Fitting a nanobody loop to a charged face of BlaI

A surface crowded with charged side chains is a demanding one to bind, because each charge buried at an interface gives up water and needs a suitable partner in return. This site on BlaI, a transcriptional regulator from Actinomycetes, mixes glutamates and an aspartate with basic and neutral polar residues, mostly on helices, and offers little hydrophobic surface. The binder is a nanobody. All structures and outcomes here are computed rather than measured, and every judgment of binding comes from a score for the predicted interface.

Target sequence: MKRLGDLEAEVMNVLWQCDRPQSVHDLRERMADRNPAYTTILTVVTHLHEKGWVERTKQSRAYLYSPVQSRAEATSQALREILDTSTDSAAVLMHFAKTVTDDELDALRGNLPDANR

Starting nanobody: QVQLQESGGGLVQAGGSLRLSCAASGRSLSTFTVGWFRQAPGKEREFVAAISWSDDSTKYVDSVKGRFTISRDNSKNTVYLEMNSLKPEDTAVYYCGATYMRRIPSRLEAVMRYWGQGTQVTVSS

This is the structural model for those sequences.
């Protein structure tokens, strides 16, 4: 499982709340309570890009950043990776299934792949 | 716990064609994004082509566009790279890699979880 540092995770959470790509300036404005330096945020988004968490496009004089995956997609990937590192993923799933709500079960039942596939 | 094995490499004359295979065991490739990479001697490994598992969209490095085609055959648990109009600069060890990501980021190599051992492609002039 790829791990993010605390500030990297916060920047991703901000990006996932946005409906369009964001510049470093935009991110600083959305994180004003922390008052992060421009170069601090630039370093973070550069690392996120190198790690494959964000894409960037140049617009005018600045890069704009957006998530490669939705929050749900990234979370699903992390869960799959946890299962794959377990020595008994069936047992893990059995224990998790005991916590599943009726609504979650209905959603899963409607989306489970065919057993033959 | 996916094992990847490349095959189909070899020696070919310039202008020729080869088809590489990336066969998987352990788990189905139908839920993996698969990429092909190549490494020439003394150089860093570079991206060649990828196919997304979510919608089968593809991406290619500019130098191979129009010449290489990536495809997926889930019934054989295999991803292919068809290489046409081969040039000497295509000479390299070709690796396939697989990632859980649904999409193809620009830094695809950074997100690969499983790698094959590679297959040699040599294009003579």
């Amino acid at each position: 499982m790829k791990r993010l540092g605390d500030l990297e995770a916060e920047v991703m959470n901000v990006l996932w709340q946005c409906d369009r790509p964001q510049s470093v300036h935009d991110l600083r404005e959305r994180m004003a309570d922390r008052n992060p330096a421009y170069t601090t945020i630039l370093t973070v988004v550069t690392h996120l890009h190198e790690k494959g968490w964000v894409e960037r496009t140049k617009q005018s004089r600045a890069y704009l950043y957006s998530p490669v995956q939705s929050r749900a997609e990234a979370t699903s990937q992390a869960l799959r990776e946890i299962l794959d590192t377990s020595t008994d993923s069936a047992a893990v799933l059995m224990h998790f299934a005991k916590t599943v709500t009726d609504d979650e079960l209905d959603a899963l039942r409607g989306n489970l792949p065919d057993a033959n596939r | 716990q996916v094992q990847l094995q490349e095959s189909g490499g070899g020696l070919v004359q310039a202008g020729g064609s080869l088809r590489l295979s990336c066969a998987a065991s352990g788990r189905s490739l139908s839920t993996f994004t698969v990429g092909w990479f190549r490494q020439a001697p003394g150089k860093e490994r570079e991206f060649v082509a990828a196919i997304s598992w979510s919608d089968d969209s593809t991406k290619y490095v500019d130098s191979v566009k129009g010449r290489f085609t990536i495809s997926r055959d889930n019934s054989k648990n295999t991803v292919y790279l068809e290489m046409n109009s081969l040039k000497p600069e295509d000479t390299a060890v070709y690796y396939c890699g697989a990632t859980y990501m649904r999409r193809i980021p620009s830094r695809l190599e950074a997100v690969m979880r499983y790698w094959g051992q590679g297959t040699q492609v040599t294009v003579s002039s």

Residues are numbered sequentially along each chain, without an antibody numbering scheme. The nanobody meets BlaI mainly through its CDR3 loop. Binder Tyr100 lies against target Gln77, Arg80, Glu81 and Asp84, while binder Met101, Arg103 and Pro105 gather around target Val68. Binder Ser106 hydrogen-bonds to target His49 and Glu55, and Arg27 of CDR1 pairs with target Asp84. Each variant is made from the running best and compared with it, and swaps lie in CDR3 unless noted.

Val111Thr is superior to the starting design by the score. The valine rests on target Gly52, whereas the threonine, similar in shape but bearing a hydroxyl, lies against target Met1. Binder Arg103 gains contact with target Gln69, although binder Arg107 now sits near the like charge of target Arg56. A more polar side chain may suit this spot, but the contacts offer no firm explanation. The variant becomes the running best.

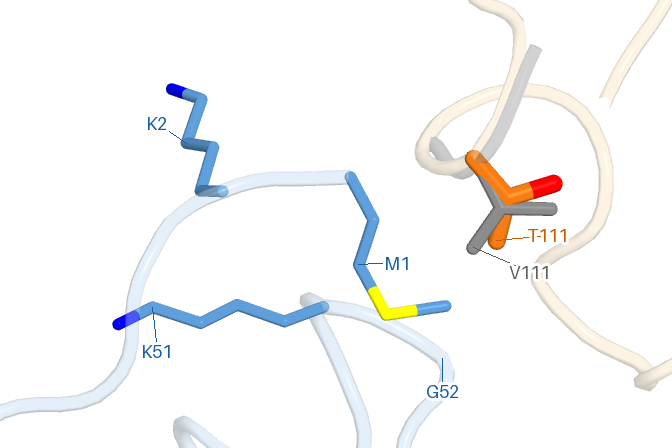
Val111Thr beside target Met1, Lys2, Lys51 and Gly52, with the old side chain gray, the new one orange and the target's residues blue. Each close-up shows one of several predicted models, with close polar atoms joined by dashes; the text follows the consensus of the predictions, so the two can differ.

Arg102Gly/Thr111Val is about level with the running best. Glycine gives up the arginine's salt bridge to target Glu73 and its backbone hydrogen bond to Gln69, which it now only grazes. Valine returns to target Gly52, and binder Arg107 loses contact with target Glu50. That so much can go at no evident cost suggests that the salt bridge from position 102 is dispensable. The running best stays as it is.

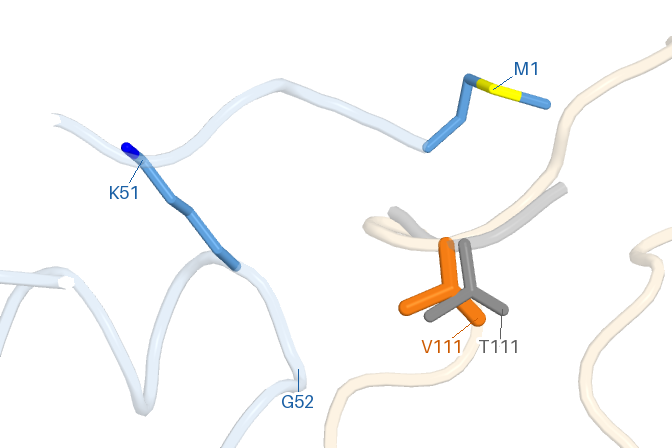
Thr111Val with target Met1, Lys51 and Gly52.

By the score, Met101Gln/Thr111Met is far inferior, and the prediction finds no reliable way to dock it. In the running best, Met101 lies against target Met1, Val68 and Gln69, among them some of the site's few nonpolar groups. Glutamine may be too polar there, or methionine too long at 111, but the two effects cannot be separated.

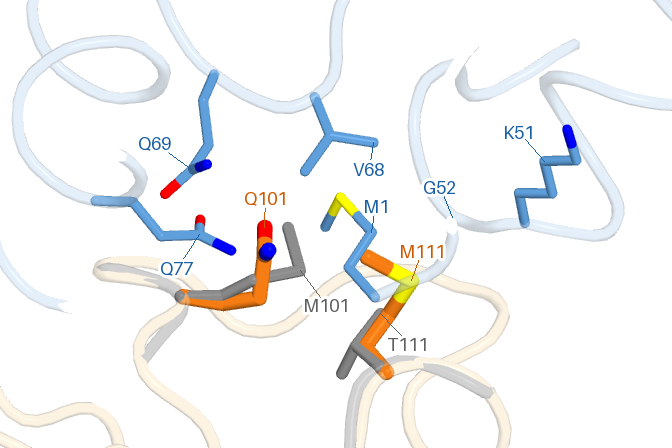
Met101Gln/Thr111Met laid onto the earlier design's pose, with target Met1, Lys51, Gly52, Val68, Gln69 and Gln77.

Met101Phe/Arg103Asn also proves inferior, though less severely. The phenylalanine keeps the methionine's partners and adds target Gly52 and Gln77. The short, neutral asparagine, however, only brushes target Val68, where arginine lies along Val68 and Gln69 and forms a salt bridge with Glu73. Binder Arg102 also loses its backbone hydrogen bond to target Gln69. The ring's wider contact apparently does not compensate.

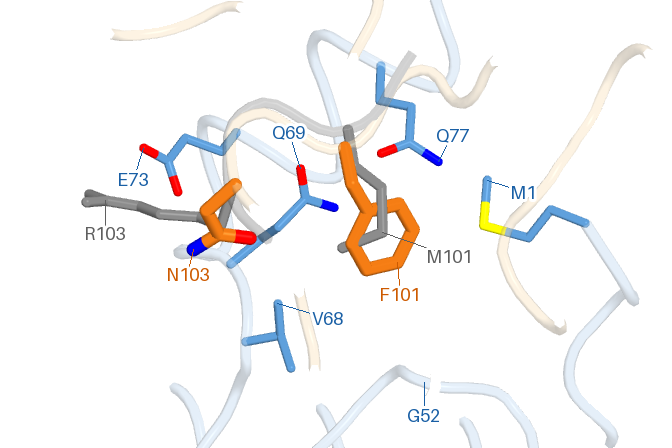
Met101Phe/Arg103Asn with target Met1, Gly52, Val68, Gln69, Glu73 and Gln77.

With Arg103Val/Arg113Ile, the design is far inferior by the score and has no trustworthy binding pose. The swaps remove two salt bridges, from position 103 to target Glu73 and from 113 to target Glu81. Branched hydrocarbon side chains cannot pair with carboxylates, which may explain the result without showing which loss matters more.

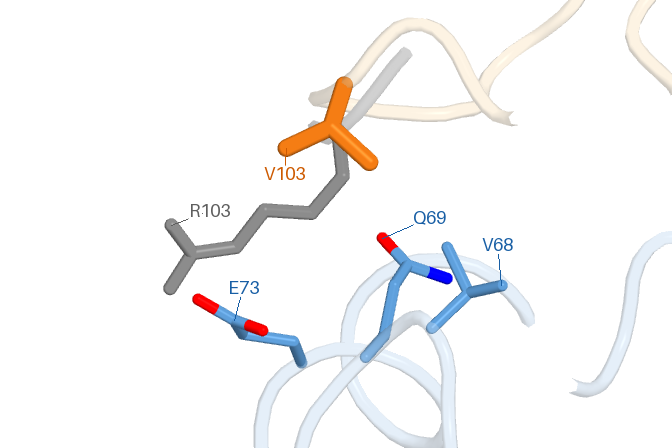
Arg103Val with target Val68, Gln69 and Glu73.

Arg103Gly/Arg107Asn is far inferior as well, and its placement on BlaI is uncertain. Glycine removes the side chain that spans target Val68, Gln69 and Glu73, while asparagine shortens the one that rests on target His49 and Glu50. Different replacements of Arg103 have now accompanied losses, which points to its importance, although each comes with another swap.

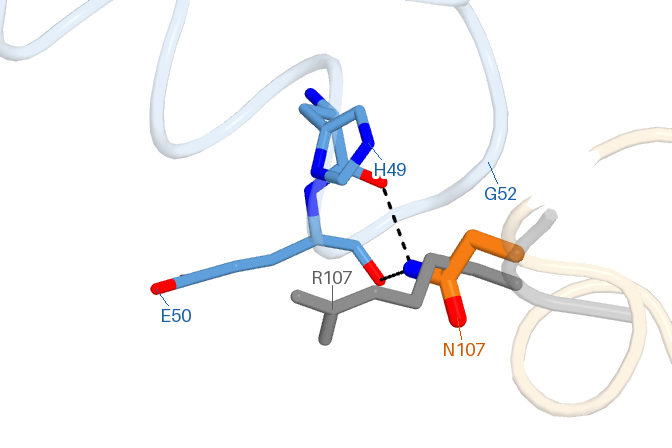
Arg107Asn with target His49, Glu50 and Gly52.

Tyr100Arg, made alone, is far inferior by the score. Tyrosine covers target Gln77, Arg80, Glu81 and Asp84 and hydrogen-bonds to the aspartate. Arginine forms a salt bridge with Asp84, but packs only against Gln77 and Arg80 and brings its charge close to that of Arg80. In this background, repulsion and reduced packing seem to outweigh the new ion pair.

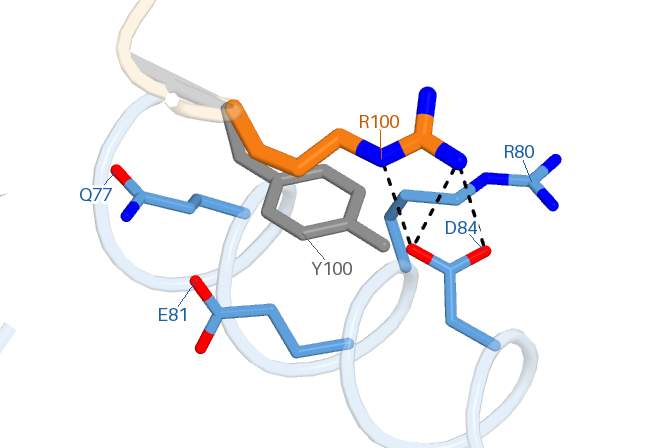
Tyr100Arg with target Gln77, Arg80, Glu81 and Asp84.

For Arg102Tyr/Arg107Gln, the verdict of the score is superior. Tyrosine gives up the salt bridge to target Glu73 but keeps the backbone hydrogen bond to Gln69, lies across Glu73, Ser76 and Gln77, and hydrogen-bonds to Ser76. Glutamine still rests on target His49 and Glu50, without placing a positive charge near Arg56. Binder Arg103 gains a backbone hydrogen bond to target Gln69, while binder Met101 leaves target Val68. Broader packing and relieved repulsion could both contribute, and both swaps join Thr111 in the running best.

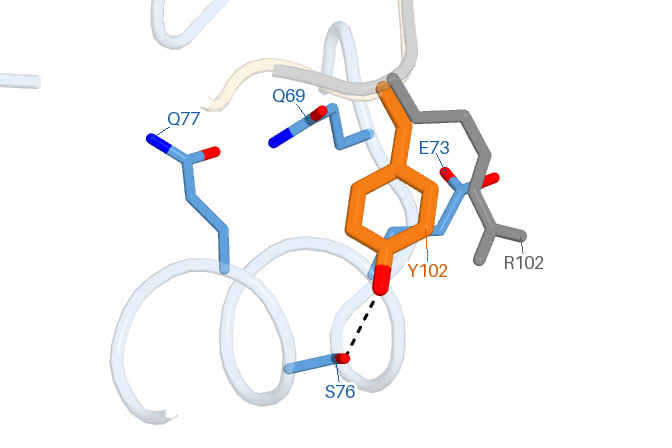
Arg102Tyr with target Gln69, Glu73, Ser76 and Gln77.

Tyr102Glu/Pro105Ser is inferior to this new running best. Glutamate loses the tyrosine's contacts and sets a negative charge beside target Glu73. Serine only skims target Glu55 and Val68, where proline sits against Val68 and probably stiffens the loop. Some contacts form elsewhere, but the backbone hydrogen bonds from binder Arg103 to target Gln69 and from binder Ser106 to target Glu55 disappear. Either repulsion or a looser loop could be responsible.

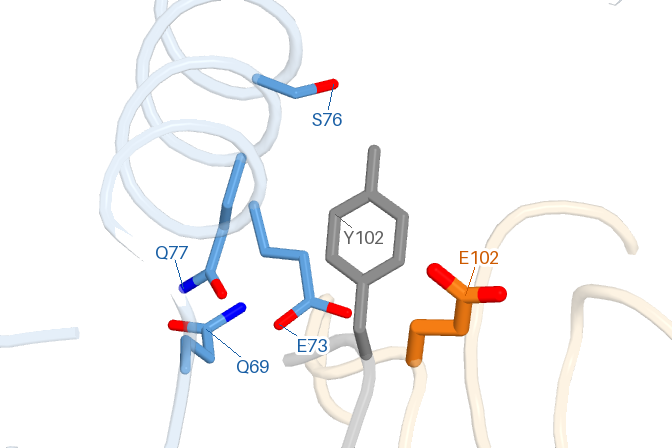
Tyr102Glu with target Gln69, Glu73, Ser76 and Gln77.

Phe32Tyr/Tyr102Trp comes out far inferior by the score, with no dependable model of the complex. Phe32, in CDR1, has only glancing contact with target Asp84, so an added hydroxyl might act on the interface or on the nanobody's own packing. Tryptophan is bulkier than Tyr102 and lacks the hydroxyl suited to target Ser76. The cause remains unresolved.

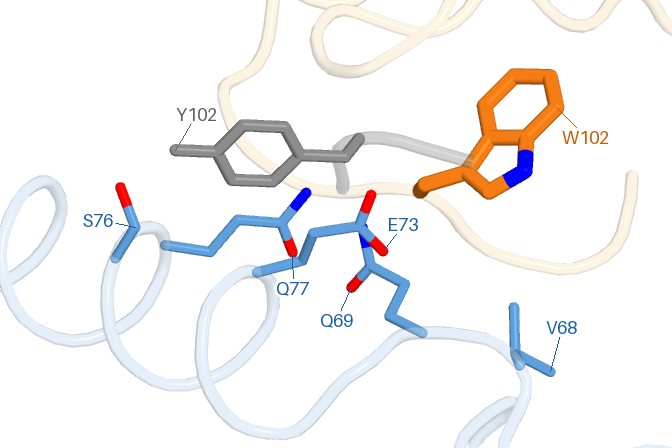
Tyr102Trp with target Val68, Gln69, Glu73, Ser76 and Gln77.

The score rates Tyr100Trp/Tyr102Met inferior. Tryptophan covers the same target residues as Tyr100 but loses the hydrogen bond to Asp84. Methionine retains the backbone bond to target Gln69 and the contact with Glu73, but not those with Ser76 and Gln77. Binder Met101 regains target Val68, and binder Arg103 loses its backbone bond to target Gln69. Bulk without well-placed polar groups appears insufficient on this helix.

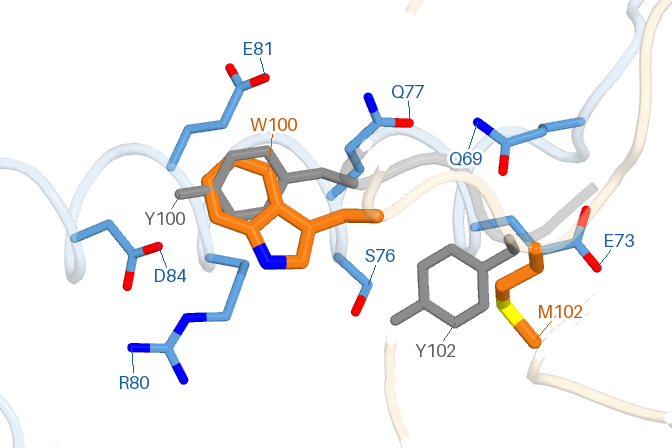
Tyr100Trp/Tyr102Met with target Gln69, Glu73, Ser76, Gln77, Arg80, Glu81 and Asp84.

Arg27Phe/Tyr100Asn, which alters CDR1 as well as CDR3, is far inferior and cannot be positioned with confidence. Both original residues engage target Asp84, Arg27 through a salt bridge and Tyr100 through a hydrogen bond. Phenylalanine can supply neither, and asparagine is probably too short to cover the tyrosine's patch. Removing the charge of Arg27 from beside target Arg80 does not rescue the pair.

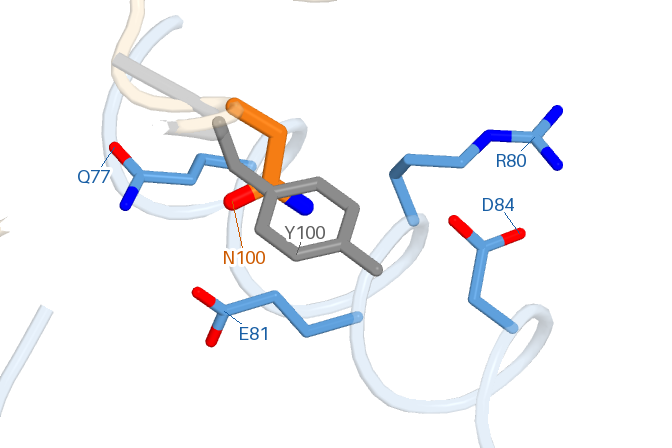
Tyr100Asn laid onto the earlier design's pose, with target Gln77, Arg80, Glu81 and Asp84.

Tyr102Ser/Arg113Val leaves the score essentially unchanged. Serine loses the ring's packing but keeps the backbone hydrogen bond to target Gln69 and adds another hydrogen bond to that residue. Valine makes no lasting contact, whereas Arg113 touches target Met1 and pairs with Glu81. Binder Met101 again picks up target Val68, and binder Arg103 drops its backbone bond to target Gln69. Neither Tyr102 nor Arg113 seems essential, though the swaps could offset each other. The running best is retained.

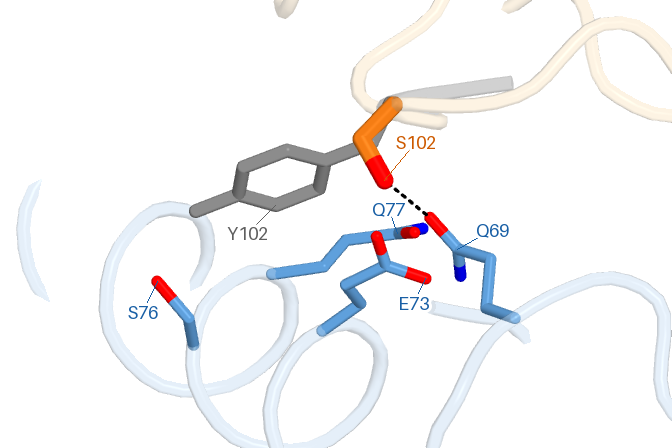
Tyr102Ser with target Gln69, Glu73, Ser76 and Gln77.

Tyr100Arg/Arg113Gly is superior by the score. Arg100 again forms a salt bridge with target Asp84 close to Arg80, but now packs against Glu81 as well as Gln77 and Arg80. Glycine gives up the contacts of Arg113 with target Met1 and Glu81. Binder Arg27 gains a hydrogen bond to the backbone of target Asp84, binder Met101 reaches target Gln77, and binder Arg103 loses its backbone bond to target Gln69.

Why does a swap that fares so poorly alone now appear in an improvement? Removing Arg113 may leave Glu81 free for Arg100 and ease the crowding of positive charge. The background has also changed at 102 and 107, however, so Gly113 cannot take sole credit. Both swaps are carried forward.

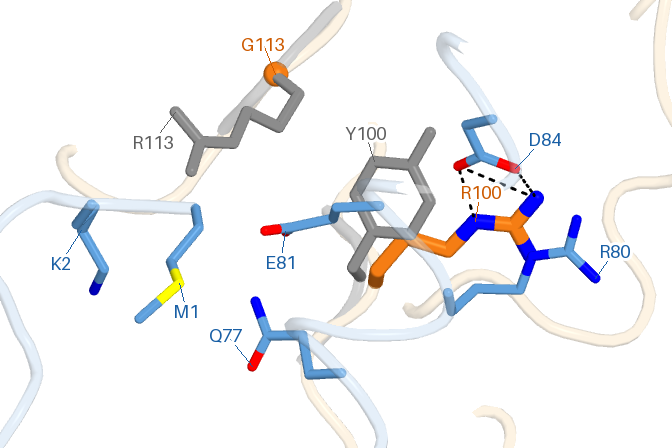
Tyr100Arg/Arg113Gly with target Met1, Lys2, Gln77, Arg80, Glu81 and Asp84.

Tyr102Lys/Gln107Ile is far inferior by the score, and no convincing pose emerges. Lysine could in principle pair with target Glu73, but lacks the ring that spreads over Ser76 and Gln77. Isoleucine puts a branched, nonpolar group where glutamine meets target His49 and Glu50. Since arginine is tolerated at 102 in earlier designs, positive charge there is not a sufficient explanation.

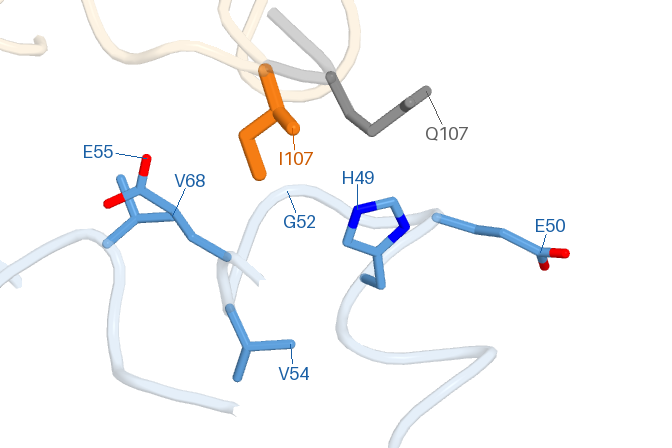
Gln107Ile with target His49, Glu50, Gly52, Val54, Glu55 and Val68.

The best design overall therefore carries Tyr100Arg/Arg102Tyr/Arg107Gln/Val111Thr/Arg113Gly. It is far superior to the start by the score, and its interface is predicted with confidence.

Final nanobody: QVQLQESGGGLVQAGGSLRLSCAASGRSLSTFTVGWFRQAPGKEREFVAAISWSDDSTKYVDSVKGRFTISRDNSKNTVYLEMNSLKPEDTAVYYCGATRMYRIPSQLEATMGYWGQGTQVTVSS

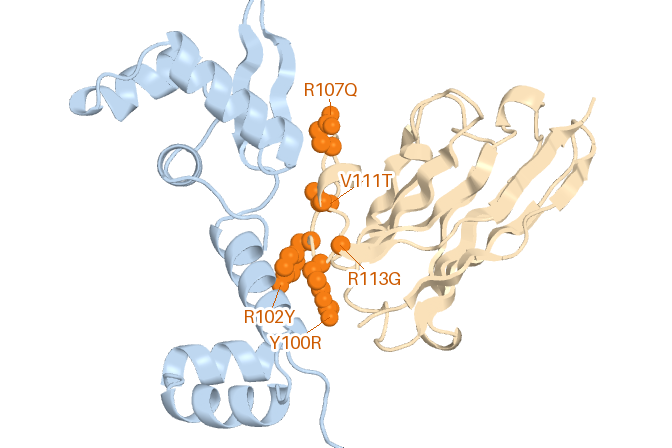
The whole final complex, with the target pale blue, the binder pale orange and the side chains that differ from the start shown as orange spheres.

The predictions favor a binder that places its positive charges selectively. Arg103 lies along target Val68 and Gln69 and pairs with Glu73, while binder Arg27 and position 100 engage target Asp84. Position 100 suits tyrosine, or arginine in a design that also has Tyr102, Gln107 and Gly113. Binder Met101 and Pro105 supply nonpolar packing around the target's Val68 and Gln69, and binder Ser106, though never varied, hydrogen-bonds to target His49 and Glu55. Neutral polar side chains are favored elsewhere: tyrosine at 102, with serine tolerated alongside Val113, glutamine at 107 and threonine at 111.

The predictions argue against shortening Arg103, removing both partners of target Asp84, placing an acid beside target Glu73, or adding Arg100 to a loop that keeps all its original arginines. Tryptophan at 100 or 102 and isoleucine at 107 also appear only in inferior variants. Most of these cautions rest on paired swaps, so they apply most securely to the combinations modelled.